# Designing a minibinder against a component of SF3b

A proline set in a helix marks the binding site on this target, with nonpolar side chains beside it and several lysines around them. The target is a component of the SF3b subcomplex of the U2 snRNP, and the binder is a 71-residue protein with three helices. All structures and effects described here come from computational prediction and may not reflect real binding.

Target sequence: MPPIRTRNKRKPPPDGFDDIEDTLLEFENKMKDAENAPHDGKRRNEVLWPIFQISHQRSRYIYDMYLKEGISRDLYDWLLKNKYADPLLIAKWKKQGYEKLCCLKCIQTKETNFGSTCICRVPKARMTGGNAVECVNCGCHGCASSD

Starting binder: MSRRMSEREIEEEISDLMDLIDFLFDIYGDDEDREELEEYVEIILEGVPEEVRERFREFLRRFIERRRRRR

Folding the sequences together gives this model.
Amino acid sequence: MPPIRTRNKRKPPPDGFDDIEDTLLEFENKMKDAENAPHDGKRRNEVLWPIFQISHQRSRYIYDMYLKEGISRDLYDWLLKNKYADPLLIAKWKKQGYEKLCCLKCIQTKETNFGSTCICRVPKARMTGGNAVECVNCGCHGCASSD
Amino acid sequence: MSRRMSEREIEEEISDLMDLIDFLFDIYGDDEDREELEEYVEIILEGVPEEVRERFREFLRRFIERRRRRR
């Protein structure tokens, strides 16, 4: 019944939260399932892939809802403040070339070779050899905007 | 193994960082959000390449001062 809460001193959600609450609960349930899933036979990074995927999907849902005017600016801001979406990831999606970025780790210097980006960032048209792409952080098969 | 950034590359990185800062201040600009905004700024600074860090701090300081004076 009550909405998802992240801190004790939370203001009530603005109008419109009820319209998306069920979808947000679905994301929460998926996250709980992913956190509790068995890890047998999985590589260390593969254990985290569903966590990053669900986090990305939730942030994408909220951002796209805002862009198509399906939620108000007040509700959008409230959702970001309450950790329903990653504002740093959304900020990158606003930059040309990053519209489909799968996660921030793929472009951070500490998570890649110094000055390099993850292979999932290379456009498929520029791939040589036809190799399958698999993001080390989230398992996606490419997130270049030109794809 | 690593390559040093050119002056143009440093300037472009700082521009991108300041766009991110502007976005965050639009969301977290109220006094009650100050602690959370400071946490995000710290995360950004940890990820900033060494070559741009000092200049980014300077632009950030000027940006904060301008927003405090502007009403």
């Amino acid at each position: 019944m009550p909405p998802i809460r992240t801190r004790n001193k939370r203001k009530p959600p603005p109008d419109g939260f009820d319209d998306i609450e069920d979808t947000l609960l679905e994301f929460e349930n998926k996250m709980k399932d992913a956190e509790n899933a068995p890890h047998d036979g999985k590589r260390r990074n593969e254990v985290l892939w569903p966590i990053f995927q669900i986090s990305h999907q939730r942030s994408r849902y909220i951002y796209d809802m805002y862009l198509k005017e399906g939620i108000s600016r007040d509700l959008y801001d409230w959702l970001l403040k309450n950790k329903y979406a990653d504002p740093l990831l959304i900020a990158k999606w606003k930059k040309q070339g990053y519209e489909k970025l799968c996660c921030l780790k793929c472009i951070q210097t500490k998570e890649t070779n110094f000055g390099s980006t993850c292979i999932c960032r290379v456009p498929k048209a520029r791939m040589t050899g036809g190799n399958a792409v698999e993001c080390v952080n989230c398992g996606c098969h490419g997130c270049a905007s030109s794809d | 193994m690593s390559r040093r950034m050119s002056e143009r590359e440093i300037e472009e990185e700082i521009s991108d960082l300041m766009d991110l800062i502007d976005f965050l201040f639009d969301i977290y600009g109220d006094d009650e959000d100050r602690e959370e905004l400071e946490e995000y700024v710290e995360i950004i600074l940890e990820g900033v390449p060494e070559e741009v860090r000092e200049r980014f701090r300077e632009f950030l300081r000027r940006f904060i001062e301008r927003r405090r004076r502007r009403r």

At the start, binder Leu20, Phe23, Leu24, Tyr40 and Ile44 cover a patch centred on target Pro87 and Leu88, while binder Ile27 and Tyr28 lie against target Leu80 and Lys81. Binder Asp16 and Asp19 form salt bridges with target Lys95, Glu32 with Lys11, Asp33 with Lys81, and Glu36 with Lys83.

Each mutant is built on the incumbent, the best design so far, and compared with it. Edits are always in the binder.

## Around target Pro87 and Lys81

Mutant 1. What does Glu36Trp + Glu46Gln do to helix 2?

Result: A large predicted loss, with no reliable binding position. Glu36 pairs with target Lys83, whereas Glu46 only grazes target Lys110. Removing two negative charges and adding a bulky ring may suit this lysine-rich surface poorly, though neither edit is tested alone.

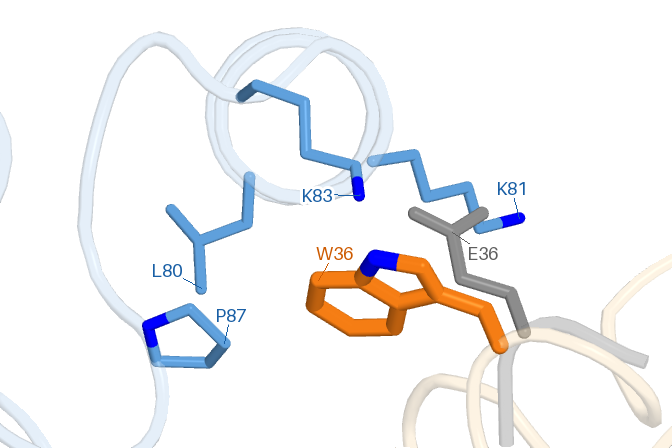
Glu36Trp is overlaid on the earlier pose near target Leu80, Lys81, Lys83 and Pro87, with the old side chain gray, the new one orange and target residues blue. Only one of the repeated predictions is pictured each time, with dashes for its possible hydrogen bonds; only those that persist from model to model count as bonds in the text.

Mutant 2. How does Leu24Met + Asp33Asn fare?

Result: It comes out far behind in the prediction, and its placement is uncertain. Leu24 rests on target Pro87 and Leu88, and methionine is a more flexible filler. Asparagine keeps the size of Asp33 but lacks the charge that pairs with target Lys81. Either change could be responsible.

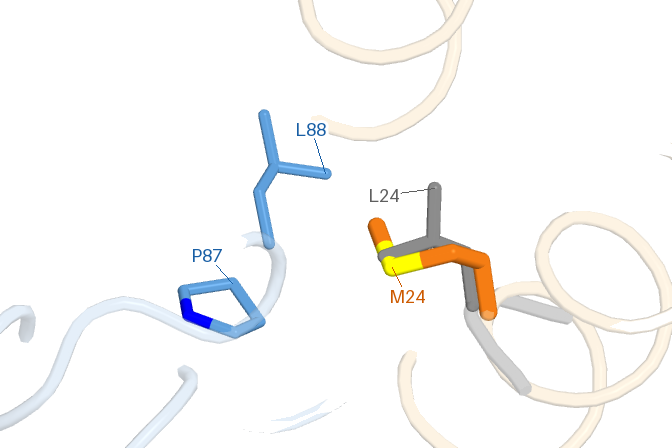
Leu24Met is overlaid on the earlier pose beside target Pro87 and Leu88.

Mutant 3. What about Leu24Ile + Glu32Val?

Result: The modelled interface deteriorates sharply, leaving no trustworthy pose. Isoleucine branches closer to the backbone than leucine and may fit target Pro87 and Leu88 less well. Valine cannot reproduce the salt bridge from Glu32 to target Lys11.

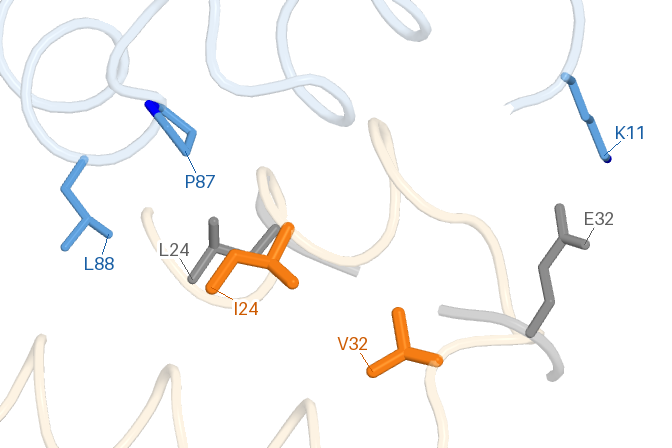
Leu24Ile + Glu32Val is overlaid on the earlier pose with target Lys11, Pro87 and Leu88.

Mutant 4. What follows from Ile27Glu + Tyr28Trp, where helix 1 runs into a loop?

Result: This mutant badly underperforms in silico and cannot be docked with confidence. Ile27 covers target Leu80 and Lys81. Tyr28 contacts target Lys81 and Pro87 and hydrogen-bonds to the Leu80 backbone. A charge against leucine, a larger ring in the loop, or both may disrupt this fit.

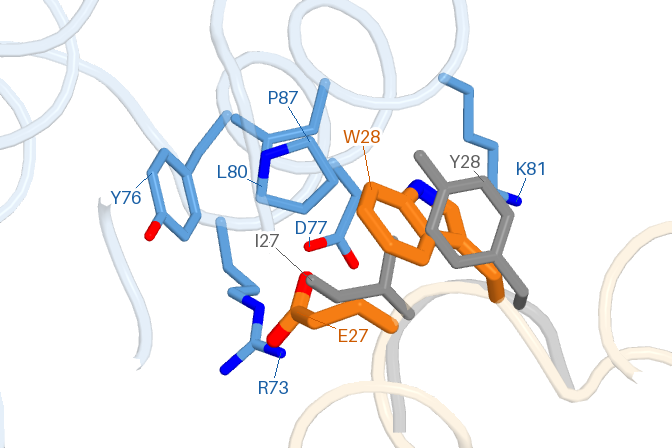
Ile27Glu + Tyr28Trp is overlaid on the earlier pose among target Arg73, Tyr76, Asp77, Leu80, Lys81 and Pro87.

Mutant 5. How does Tyr28Phe + Ile43Arg compare?

Result: A predicted gain, making this the incumbent. Phe28 gives up the hydrogen bond but stays against target Lys81 and Pro87, so the hydroxyl appears dispensable. Arg43, like the isoleucine before it, only brushes target Leu88. Binder Asp30 gains a salt bridge to target Lys81, while binder Phe23 loses contact with target Lys94. The credit cannot be divided between the edits.

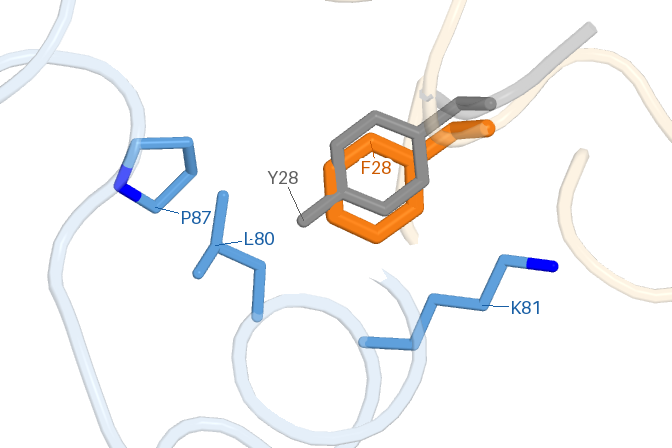
Tyr28Phe is shown with target Leu80, Lys81 and Pro87.

Mutant 6. What does Asp33Trp do alone?

Result: It is expected to reduce affinity greatly, and no dependable pose emerges. Asp33 both lies against target Lys81 and pairs with its charge. This single edit, together with the earlier asparagine mutant, suggests that the acid matters, although tryptophan's bulk may add to the damage.

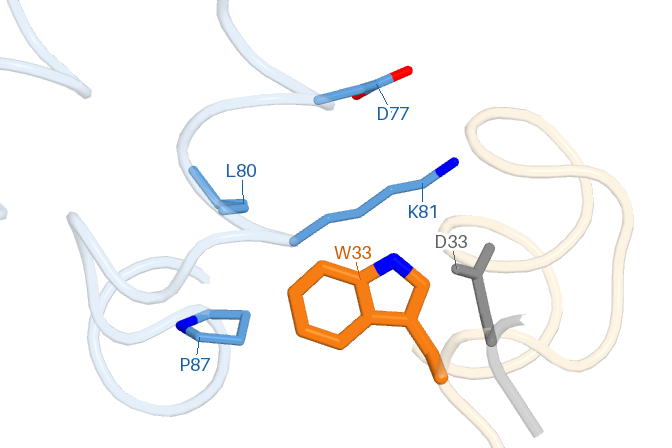
Asp33Trp is overlaid on the earlier pose near target Asp77, Leu80, Lys81 and Pro87.

## Across the three helices

Mutant 7. Does Glu65Ala in helix 3 make a difference?

Result: The prediction is essentially level, so the incumbent stays. Neither side chain has a lasting target contact. Binder Asp19 loses some packing against target Lys95, at no evident cost.

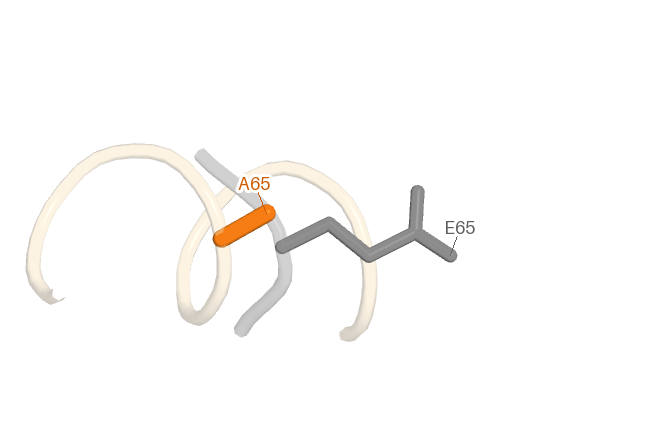
Glu65Ala is shown, with no target residue close enough to draw.

Mutant 8. What is the effect of Tyr40Gln in helix 2?

Result: The modelled interface improves, and the edit is carried forward. Tyrosine touches target Pro87 and Leu88, whereas glutamine touches only Pro87. Binder Leu20 also leaves target Leu88, but binder Phe23 regains target Lys94, and binder Glu39 forms a salt bridge with target Lys83. A smaller, polar side chain may let the helices settle more favorably, even though it covers less of the patch.

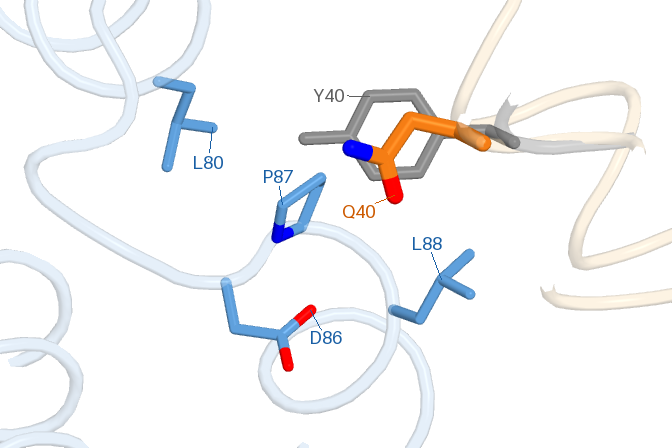
Tyr40Gln is shown with target Leu80, Asp86, Pro87 and Leu88.

Mutant 9. How does Phe28Val + Glu36Asp perform?

Result: It falls far behind in the prediction, with its binding position unresolved. Valine probably cannot span target Lys81 and Pro87 as the ring does. Aspartate shortens Glu36, which in this comparison only skims target Lys81. This mutant alone cannot separate the two effects.

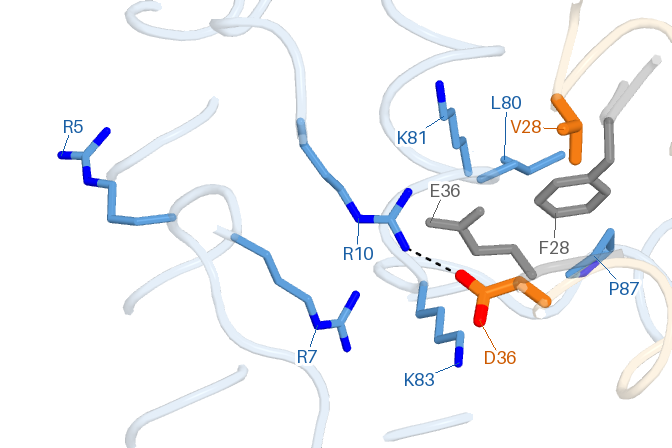
Phe28Val + Glu36Asp is overlaid on the earlier pose with target Arg5, Arg7, Arg10, Leu80, Lys81, Lys83 and Pro87.

Mutant 10. What happens with Leu20Ile + Ile44Met?

Result: The pair outperforms the incumbent in silico and replaces it. Leu20 by now lies against target Lys92, and Ile20 instead meets target Ala91, a small nonpolar partner. Met44 keeps the contact with target Leu88. A salt bridge from binder Asp26 to target Arg73 disappears. A better nonpolar fit is a plausible reason for the gain, but neither edit is isolated.

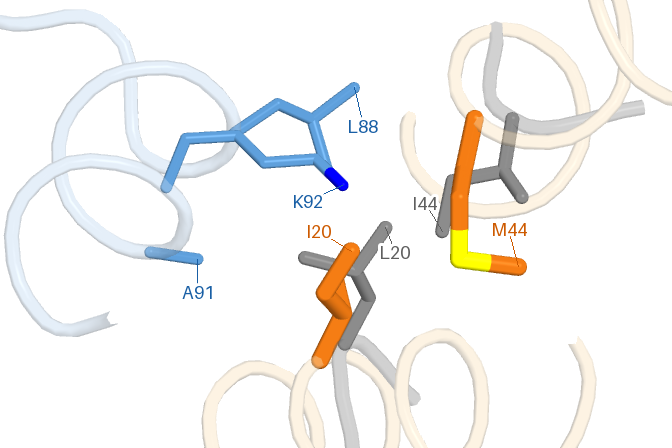
Leu20Ile + Ile44Met is shown with target Leu88, Ala91 and Lys92.

## The chain ends and the flanks of the patch

Mutant 11. What comes of Met1His + Arg57Tyr?

Result: The prediction shows no appreciable change, and the edits are not kept. Neither the first residue nor position 57 in helix 3 engages the target steadily, before or after.

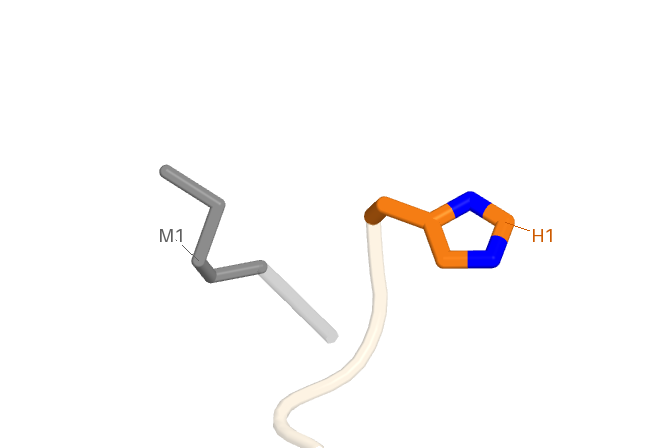
Met1His is shown, with no target residue within drawing range.

Mutant 12. And Met1His + Leu60Tyr?

Result: It ties with the incumbent in silico and is set aside. His1 makes a glancing contact with target Asn113 that methionine lacks, while position 60 has no stable target partner with either side chain.

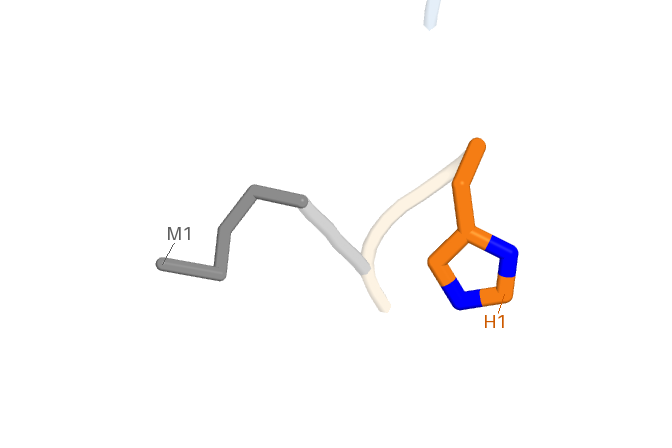
Met1His is shown with the old binder overlaid on the new pose and no target residue near enough to draw.

Mutant 13. What does Met1His do by itself?

Result: Expected affinity is about unchanged, so Met1 stays. His1 holds no contact here, which suggests that its brush with target Asn113 is incidental.

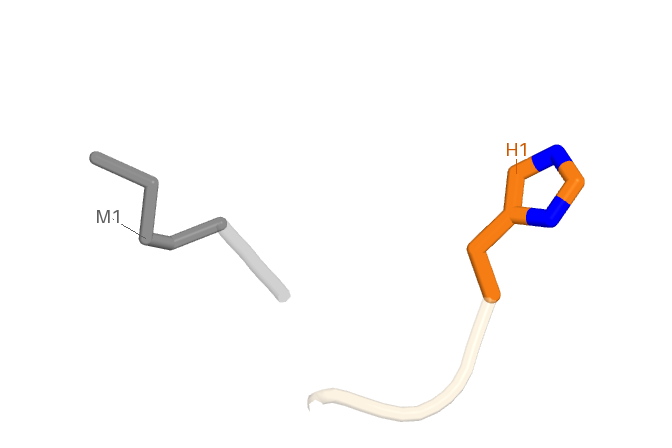
Met1His alone is shown with the old binder overlaid on the new pose and no target residue in range.

Mutant 14. How does Glu36Asp + Pro49Ser turn out?

Result: The modelled interface holds about steady, and the incumbent remains. Here Glu36 pairs with target Lys83, while the shorter Asp36 only grazes target Lys81. Ser49 loses the proline's contact with target Lys110, and binder Phe23 picks up target Leu80. Since Glu36Asp is tolerated here, Phe28Val becomes the likelier cause of the loss in mutant 9.

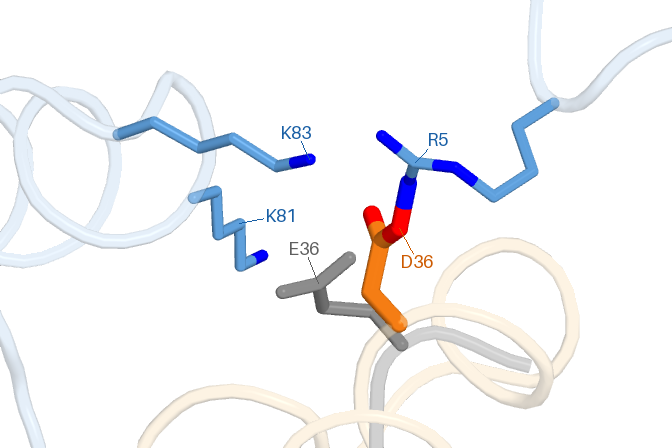
Glu36Asp is shown with target Arg5, Lys81 and Lys83.

Mutant 15. What does Phe23Trp + Gln40Met do?

Result: A large predicted loss. Trp23 keeps the phenylalanine's contacts with target Pro87, Ile90, Ala91 and Lys94 and adds Leu80. Met40 touches target Pro87, as glutamine does. However, binder Leu24 loses both target Pro87 and Leu88. The larger ring may prop the surfaces apart, although the loss of polarity at position 40 could also contribute.

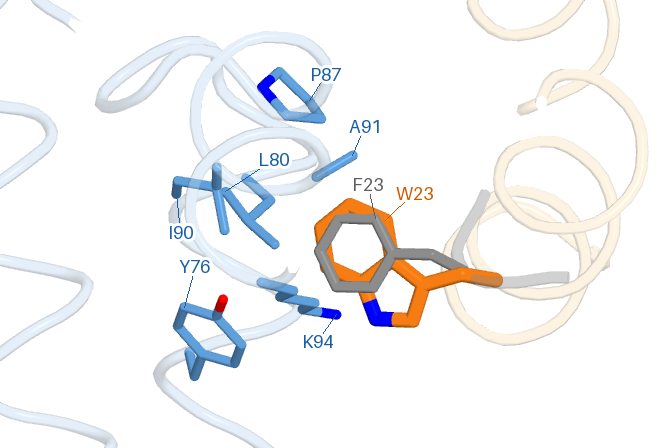
Phe23Trp is shown with target Tyr76, Leu80, Pro87, Ile90, Ala91 and Lys94.

Mutant 16. What about Phe25Trp + Leu60Tyr?

Result: Neither design comes out clearly ahead in the prediction, so the incumbent stands. Position 25 adjoins interface residues in helix 1, yet like position 60 it makes no persistent target contact with either side chain.

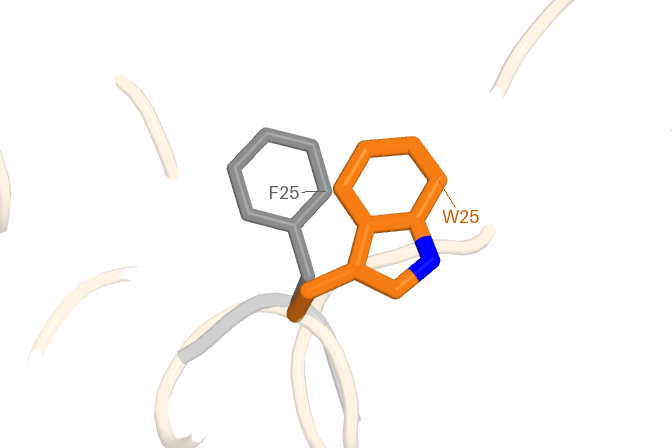
Phe25Trp is shown, with no target residue close enough to appear.

Mutant 17. Does Phe59Arg in helix 3 matter?

Result: The predicted effect is negligible, and the edit is not adopted. Despite the switch from an aromatic ring to a positive charge, neither residue keeps contact with the target.

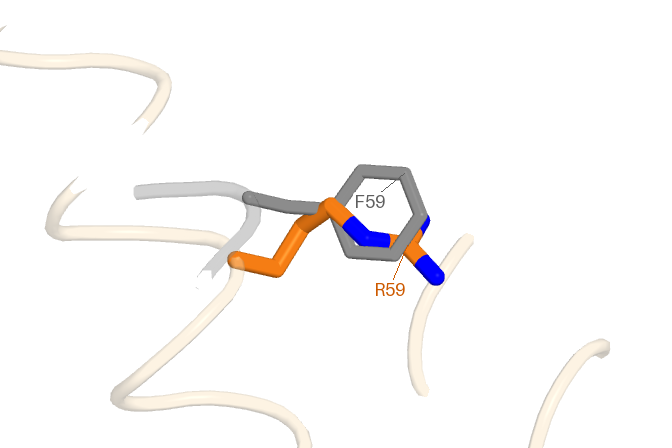
Phe59Arg is shown, with no target residue near enough to include.

## The whole interface

The best design is mutant 10, which carries Leu20Ile + Tyr28Phe + Tyr40Gln + Ile43Arg + Ile44Met. It comes out far ahead of the start in the prediction, with a confidently modelled interface.

Final binder: MSRRMSEREIEEEISDLMDIIDFLFDIFGDDEDREELEEQVERMLEGVPEEVRERFREFLRRFIERRRRRR

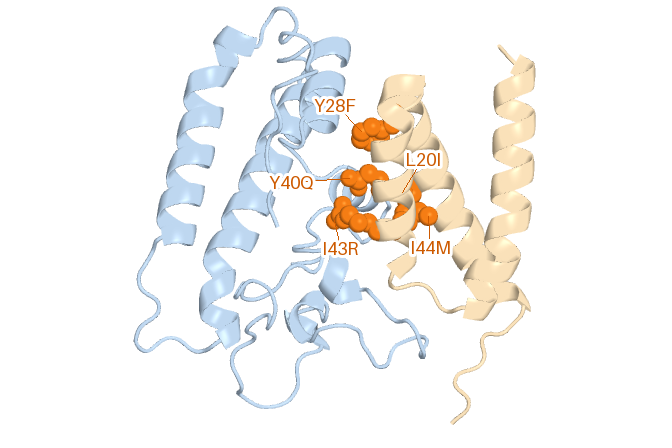
The final complex has the target in pale blue and the binder in pale orange, with side chains that differ from the start as orange spheres.

The predictions favor a closely fitted nonpolar centre. Binder Phe23 covers target Pro87, Ile90, Ala91 and Lys94, and binder Leu24 covers target Pro87 and Leu88. Around them, binder Ile20, Ile27 and Met44 meet target Ala91, Leu80 and Leu88, respectively. Position 28 appears to want a phenylalanine-sized ring against target Lys81 and Pro87. At position 40, glutamine is favored over tyrosine.

At the rim, the predictions favor acids facing the target's lysines: binder Asp30 and Asp33 at Lys81, Glu36 and Glu39 at Lys83, Glu32 at Lys11, and Asp16 and Asp19 at Lys95. Asp33 has the most direct support, while position 36 tolerates a shorter acid. Binder Arg43 supplies the reverse pairing, with target Asp86 in the final model, and also lies against target Leu88.

The changes to avoid, judging mostly from paired edits, are tryptophan at interface positions, removal of rim acids, replacement of Leu24, a charge at position 27 and a small side chain at position 28. The edits tried at the first residue, at position 25 and in helix 3 make little predicted difference.